Mutating a minibinder against a bacterial ferritin-like diiron domain-containing protein

The target, a ferritin-like diiron domain-containing protein from bacteria, has the sequence: MNTQKVNKILNEIMEYELAGVVRYTHYSLMITGPYRLPIVEFLKEQANESLQHAQQAGEILTGLDGHPSQKIAKIV

The starting minibinder is: MSKKQKKRIRKFASSKRFWKSYFGEDGEGGKELKKIFKKNDPEVYKEVKKLFKKLRKKVKELLEAVEND

Structure prediction before any mutation:
Amino acid sequence: MNTQKVNKILNEIMEYELAGVVRYTHYSLMITGPYRLPIVEFLKEQANESLQHAQQAGEILTGLDGHPSQKIAKIV
Amino acid sequence: MSKKQKKRIRKFASSKRFWKSYFGEDGEGGKELKKIFKKNDPEVYKEVKKLFKKLRKKVKELLEAVEND
């Protein structure tokens, strides 16, 4: 079993999901137009889910004796 | 990895967020949201689609790593 490979991928997912919190929040602030409210609501939901999934990935990683990364996937 | 640890990873990876529609395209209002989003702001729609696609790819890699052991 390659637990180190699984831990590496879980870390990458966690990093990506943390970047997602920032990105979805940013996008929710950019939306304009006549139907913005349902789109903003969806994007805010995605930011919350990204945070939840980042926490879940990190908890699994820790349970496998991995070390959660302090890195966040690059945001531009 | 134990059977219990693999099951926990599979449960995490089975989240609807990763596999169903990025916008709930299974007919629960997601097709309408996708249509409105794409029409209202096509550039943000495109970026959000990219984020979901990359996430799904990573979750597929996770499942492959678990199943190939």
């Amino acid at each position: 079993m390659n637990t180190q490979k699984v831990n590496k991928i879980l870390n990458e997912i966690m990093e990506y999901e943390l970047a997602g919190v920032v990105r979805y929040t940013h996008y929710s602030l950019m939306i304009t137009g006549p139907y913005r409210l349902p789109i903003v609501e969806f994007l805010k939901e995605q930011a919350n889910e990204s945070l939840q999934h980042a926490q879940q990935a990190g908890e699994i990683l820790t349970g496998l004796d991995g070390h959660p990364s302090q890195k966040i996937a690059k945001i531009v | 990895m134990s059977k219990k640890q693999k099951k926990r990873i599979r449960k995490f990876a089975s989240s609807k967020r990763f596999w169903k529609s990025y916008f709930g395209e299974d007919g629960e209002g997601g097709k309408e949201l996708k249509k409105i989003f794409k029409k209202n702001d096509p550039e943000v729609y495109k970026e959000v689609k990219k984020l979901f696609k990359k996430l799904r790819k990573k979750v597929k890699e996770l499942l492959e790593a678990v199943e190939n052991d």

Every structure and effect described here comes from computer prediction, and none is measured.

Is predicted binding impaired by Phe12Leu together with Arg17Leu? Yes, it is, so the starting design remains the parent, the best design so far. The binder's smaller Leu12 loses the target's Leu10, Ile13 and Ile60, while Leu17 cannot keep arginine's salt bridge to target Glu17 or hydrogen bond to Ser50. Either loss could contribute.

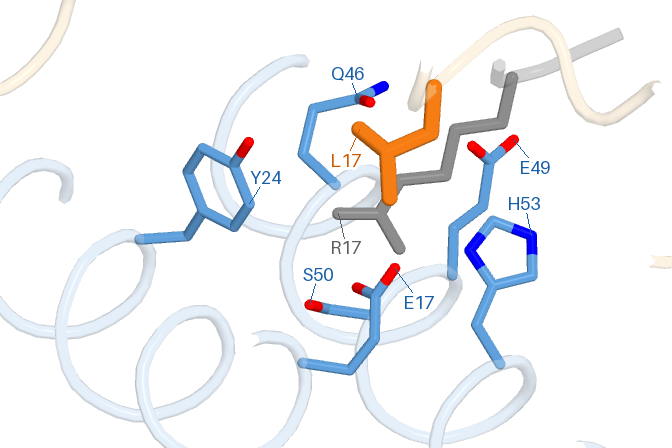
Arg17Leu is shown near target Glu17, Glu49, Ser50 and His53, with the old side chain gray, the new one orange and target residues blue. Here and below, any dashes link polar atoms that lie close in one sampled model; the text counts only contacts that most of the models share.

Should the Lys16Leu variant bind worse than the parent? No, it is predicted to bind better, and it becomes the new parent. Lysine has no steady partner here, whereas leucine meets the target's Ile13 and His53, plausibly burying more nonpolar surface. Nearby, binder Trp19 gains target Glu49 and His53, and binder Lys20 takes over the salt bridge to Glu17 from Arg17.

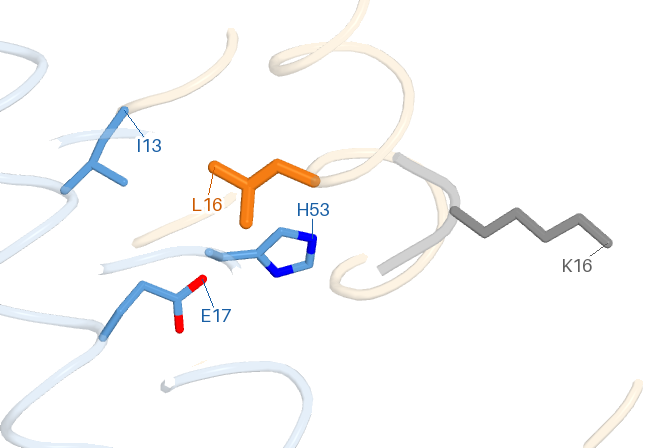
Lys16Leu is shown with target Ile13, Glu17 and His53, the old binder overlaid on the new pose.

Is Leu62Glu predicted to improve on this parent? No, it is a large step backward. The binder's leucine nestles against the target's Ile9, Leu10 and Ile13; with glutamate, no reliable bound arrangement emerges. Burying a charge in so oily a patch is probably too costly.

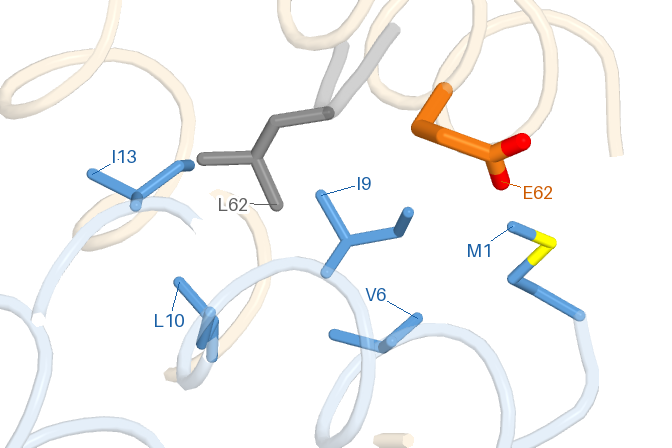
Leu62Glu is shown with target Val6, Ile9, Leu10 and Ile13.

Were the binder to carry Phe12Leu alone, how would it fare? It is expected to match the parent, which we keep. Leucine gives up the target's Leu10 and Ile13 but holds His53, Gln56, Ala57 and Ile60. This casts suspicion on Arg17Leu in the first variant, although Leu16, now present, may cushion the loss.

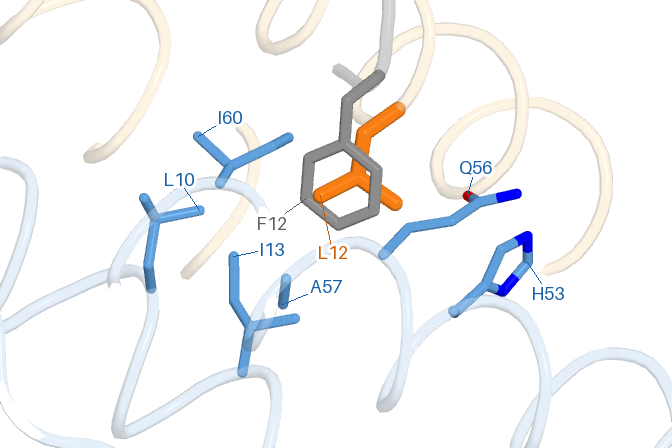
Phe12Leu is shown with target Leu10, Ile13, His53, Gln56, Ala57 and Ile60.

How do Asn40Asp and Lys54Ile alter the modelled interaction? They leave it about the same, and neither is kept. Asp40 loses the hydrogen bond to the backbone of target Thr32 and only grazes Pro34 and Tyr35. Ile54 rests against target Tyr16 as lysine does, and binder Lys50 gains a hydrogen bond to the backbone of target Val76. Losses and gains may cancel.

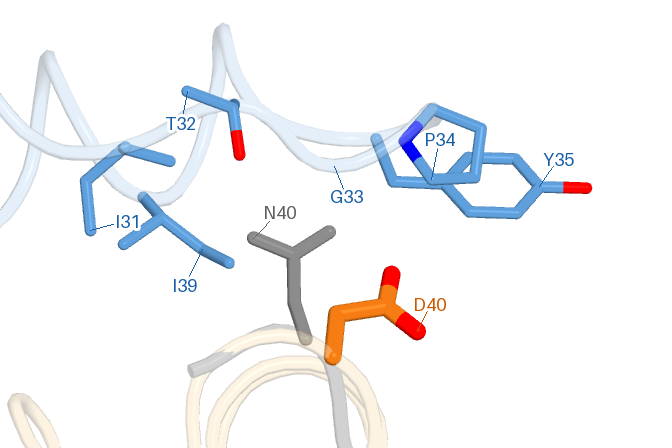
Asn40Asp is shown with target Thr32, Pro34, Tyr35 and Ile39.

Does Arg8Lys impair predicted binding? No, binding is preserved, and the parent stays. Both side chains lie against the target's Ile60, a contact that presumably needs little more than their hydrocarbon stems.

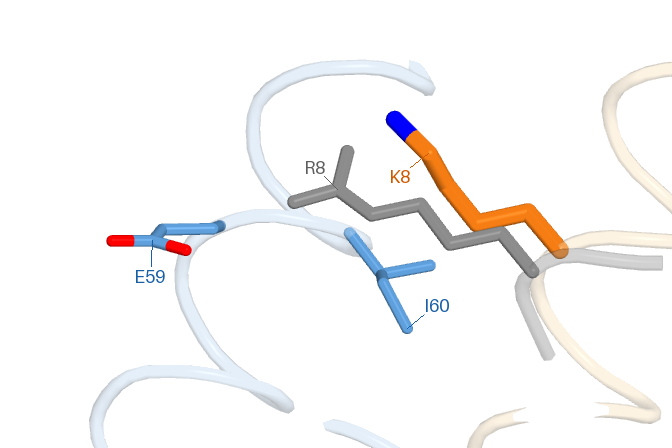
Arg8Lys is shown with target Glu59 and Ile60.

Should a variant with Phe23Ile and Val48Leu bind worse than the parent? Yes, it is predicted to, and we drop it. Binder residue 23 trades the target's Phe42 for Gln46, while Leu48 keeps valine's partners, Tyr24 and Tyr27. Binder Tyr22 and Leu33 also lose contacts as Glu32 and Ile36 gain some. Disturbed packing around Phe42 may be responsible, but the mutations cannot be separated.

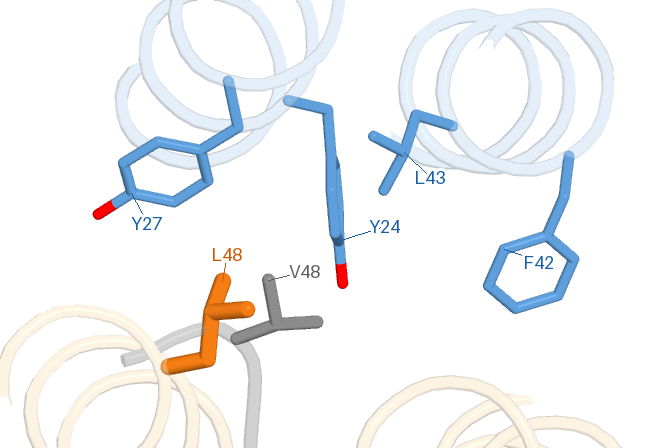
Val48Leu is shown with target Tyr24, Tyr27, Phe42 and Leu43.

Are Ile9Asp and Phe52Ile together a predicted improvement? No, they fall far behind the parent. Binder residue 9, now charged, leaves the target's Ile60 for its Met1. Ile52 lacks the ring's reach, losing target Gln46 and only brushing Tyr24. Both mutations remove nonpolar contact, so either could drive the decline.

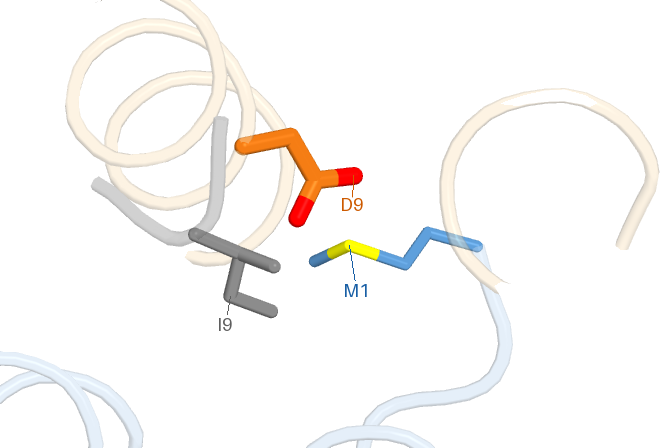
Ile9Asp is shown with target Met1, the old binder overlaid on the new pose.

How would a binder carrying Ser15Ala and Ile36Gln fare? The prediction puts it level with the parent, which stands. Serine's faint contact with target His53 disappears, and glutamine leans on target Tyr35 just as isoleucine does. Neither original side chain seems essential.

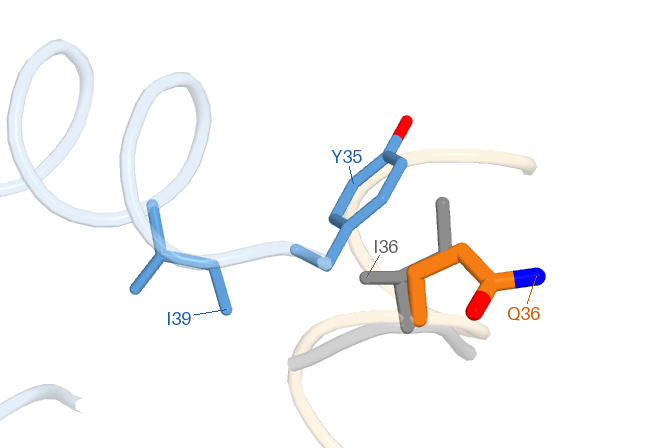
Ile36Gln is shown with target Tyr35 and Ile39.

What do Arg8Gln and Phe37Asn do to the computed interaction? They change it little and are not adopted. Gln8 still touches target Ile60, but Asn37 keeps only Ile39, losing Phe42 and Leu43, and binder Leu33 slips off Ile39 and Phe42. New contacts from binder Trp19 and Phe23 to target Gln46, including a hydrogen bond from Trp19, may compensate.

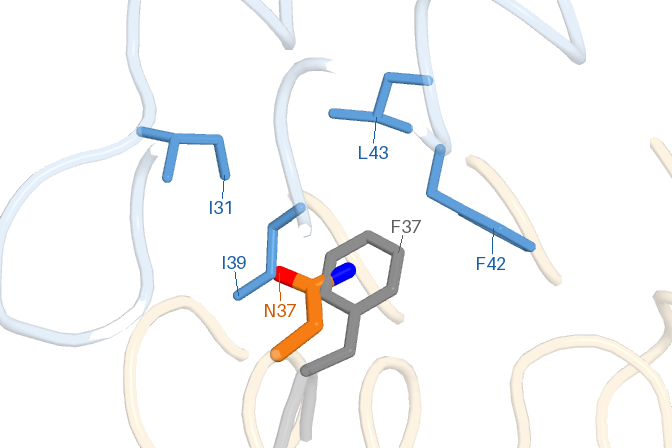
Phe37Asn is shown with target Ile39, Phe42 and Leu43.

Is predicted binding impaired by Phe12Val with Leu62Tyr? Yes, severely, and the pair is discarded. Short Val12 reaches only the target's Gln56 and Ile60. Tyr62 exchanges target Ile9 for Val6, and binder Leu55 and Lys58 both lose Ile13. Valine may underfill its site, tyrosine may crowd its own, or both.

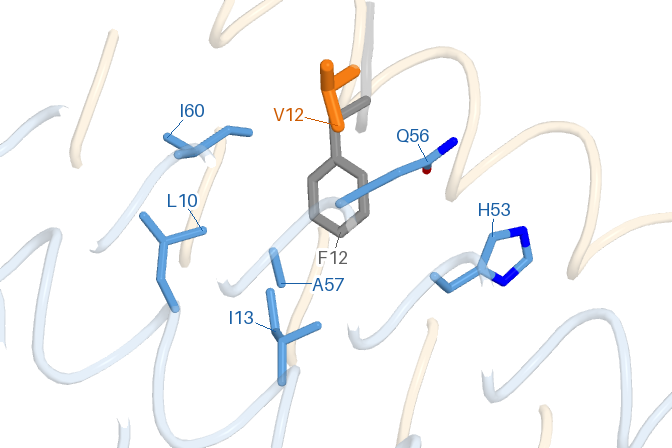
Phe12Val is shown with target Leu10, Ile13, His53, Gln56, Ala57 and Ile60.

Should Lys54Tyr with Ala65Asp bind worse than the parent? No, about equally in the prediction, so the parent remains. Tyr54 keeps target Tyr16, and Asp65 adds a salt bridge to target Lys5. Binder Phe12 and Leu62 lose Ile13, however, which may offset any benefit.

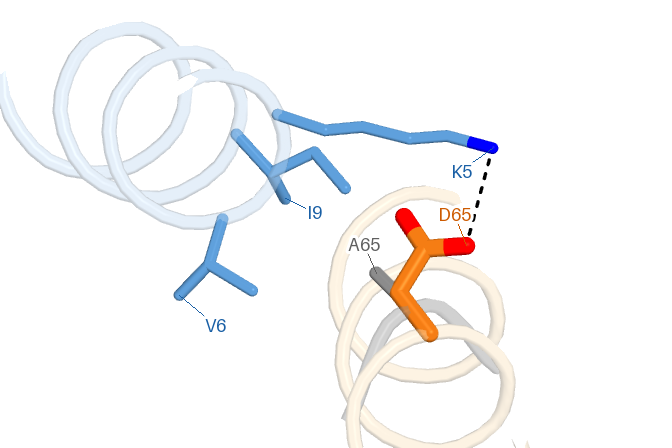
Ala65Asp is shown with target Lys5, Val6 and Ile9.

Is Glu47Pro predicted to be an improvement? No, it is roughly equal and is not carried forward. Proline often disrupts helices, yet here it keeps glutamate's contact with target Tyr27, perhaps because it sits fairly early in the binder's third helix.

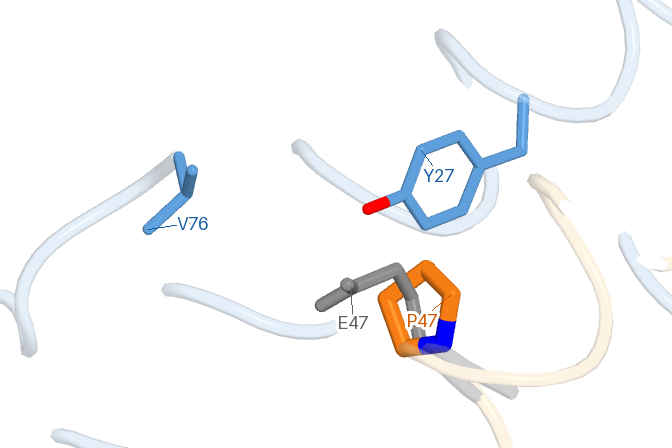
Glu47Pro is shown with target Tyr27 and Val76.

Were the binder to carry Leu33Ala, how would it compare? It is expected to bind worse, so leucine stays. From the second helix, leucine covers the target's Pro38, Ile39 and Phe42, while alanine makes no lasting contact. Leaving this nonpolar patch less covered is the likely cost.

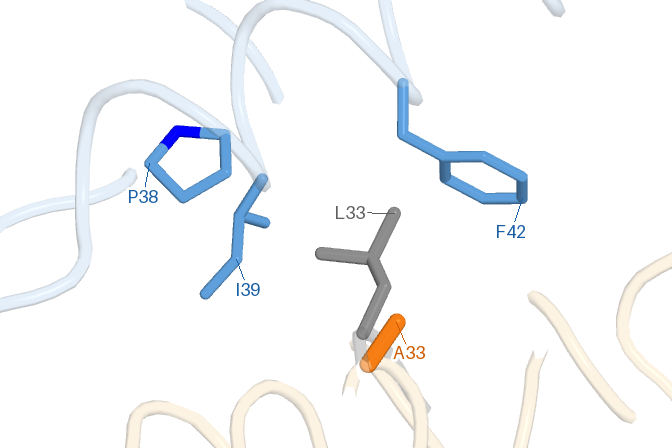
Leu33Ala is shown with target Pro38, Ile39 and Phe42.

How do Met1Arg and Tyr22His alter the modelled interaction? Its strength is about unchanged, and we retain the parent. The binder's first residue lets go of target Met1, Val6 and Leu64, and residue 22 lets go of Phe42. Those contacts appear dispensable, though a new backbone hydrogen bond between binder Ala65 and target Asn2 may help.

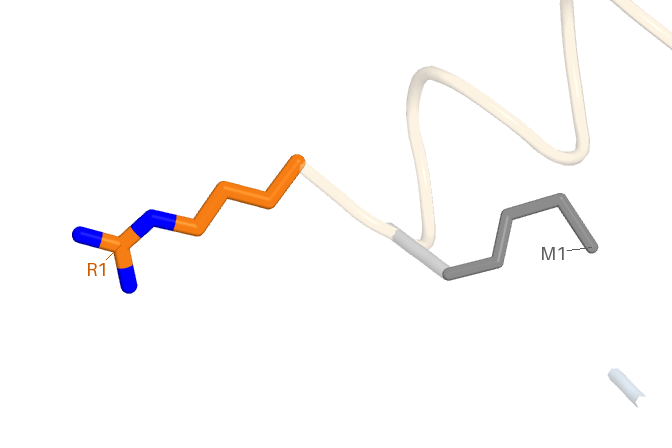
Met1Arg is shown with the old binder overlaid on the new pose and no target residue near enough to draw.

Does Tyr22Trp impair predicted binding? No, it preserves it, and tyrosine stays. The larger ring meets the same target residue, Phe42, and finds no further partner.

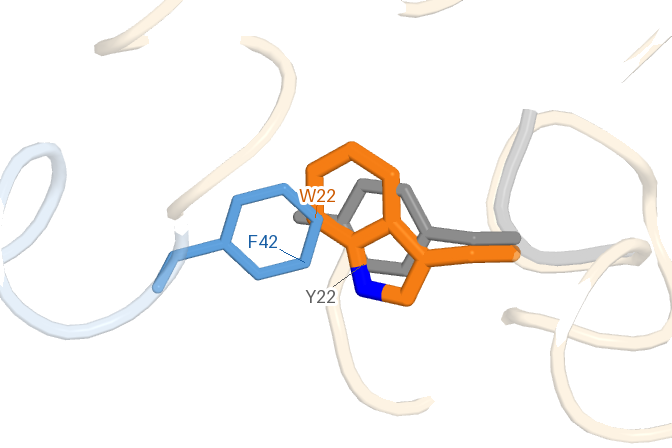
Tyr22Trp is shown with target Phe42.

Should Tyr22Gln, then, bind worse than the parent? No, it too is predicted to be comparable, and it is set aside. Glutamine loses target Phe42, which binder Phe52 now touches. With histidine and tryptophan also tolerated, position 22 seems to matter little.

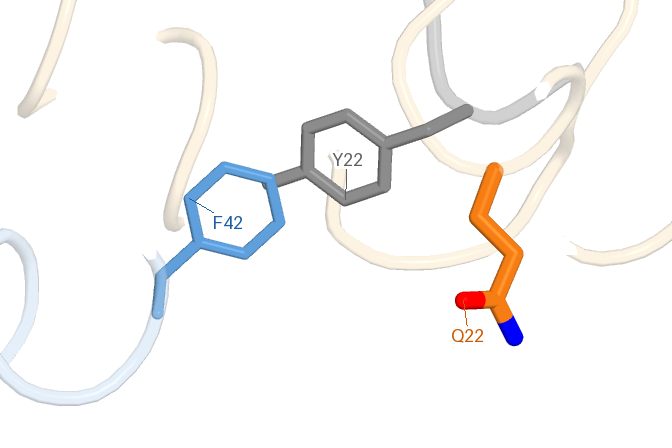
Tyr22Gln is shown with target Phe42.

Are Ile9Leu and Asn40Ile a predicted improvement? No, they roughly tie with the parent, which we keep. Binder Leu9 holds target Ile60 and adds Val6 and Leu10. Ile40 stays against target Tyr35 and Ile39 but forfeits the hydrogen bond to Thr32. As with aspartate earlier, that bond appears replaceable.

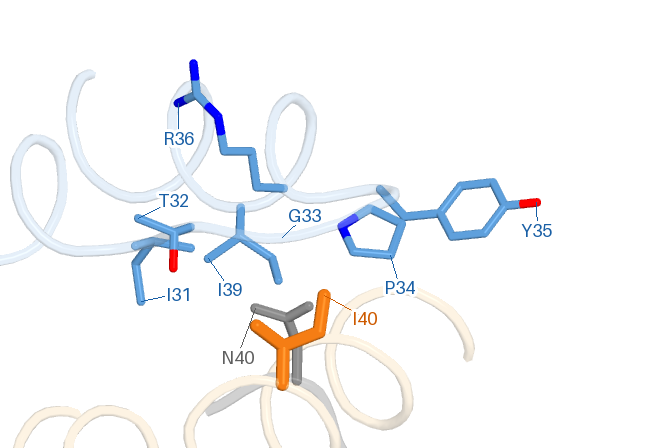
Asn40Ile is shown with target Thr32, Tyr35 and Ile39.

How would a binder carrying Lys54Ile and Lys57Glu fare? It is expected to bind better, and it becomes the parent. Ile54 keeps target Tyr16, while residue 57 has no steady target partner before or after. Binder Lys50 gains a hydrogen bond to the backbone of target Val76, and binder Glu61 meets target Ile9. Lys54Ile and that hydrogen bond also appeared with Asn40Asp, without benefit, so the contacts do not settle which mutation helps.

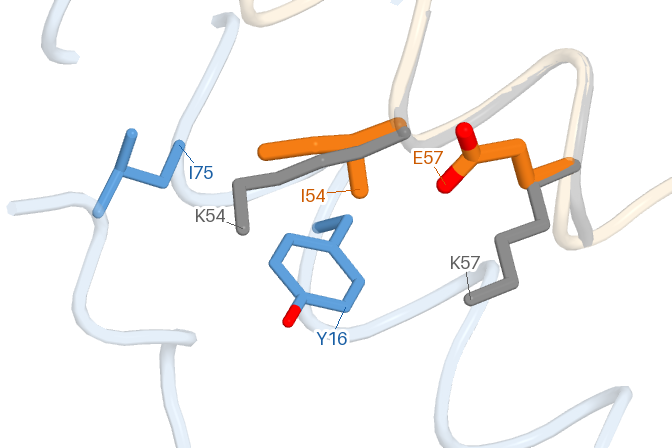
Lys54Ile and Lys57Glu are shown with target Tyr16 and Ile75.

The best design overall carries Lys16Leu, Lys54Ile and Lys57Glu. Its interface is modelled with confidence, and it is predicted to bind far better than the start.

Its sequence is: MSKKQKKRIRKFASSLRFWKSYFGEDGEGGKELKKIFKKNDPEVYKEVKKLFKILREKVKELLEAVEND

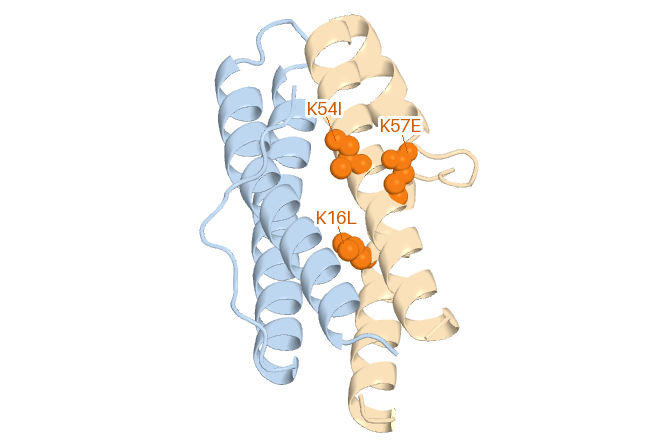
The final complex is shown with the target pale blue, the binder pale orange and the mutated side chains as orange spheres.

What does this target want from a binder? The predictions chiefly favor nonpolar side chains over its nonpolar patches: Leu62 against target Ile9, Leu10 and Ile13, Leu16 against Ile13 and His53, and Leu33 against Pro38, Ile39 and Phe42. Binder position 12, facing target Gln56, Ala57 and Ile60, accepts phenylalanine or leucine, and position 9 accepts isoleucine or leucine. Ile54 and Glu57 are favored as a pair. On the weaker evidence of combined mutations, the binder's Arg17, Phe23, Val48 and Phe52 are worth keeping, while positions 8, 15, 22, 36, 40 and 47 look permissive.

The predictions argue against glutamate at binder position 62 and alanine at 33, and more tentatively against aspartate at 9, valine at 12 and tyrosine at 62. They favor keeping the target's nonpolar surface snugly covered and charges out of it.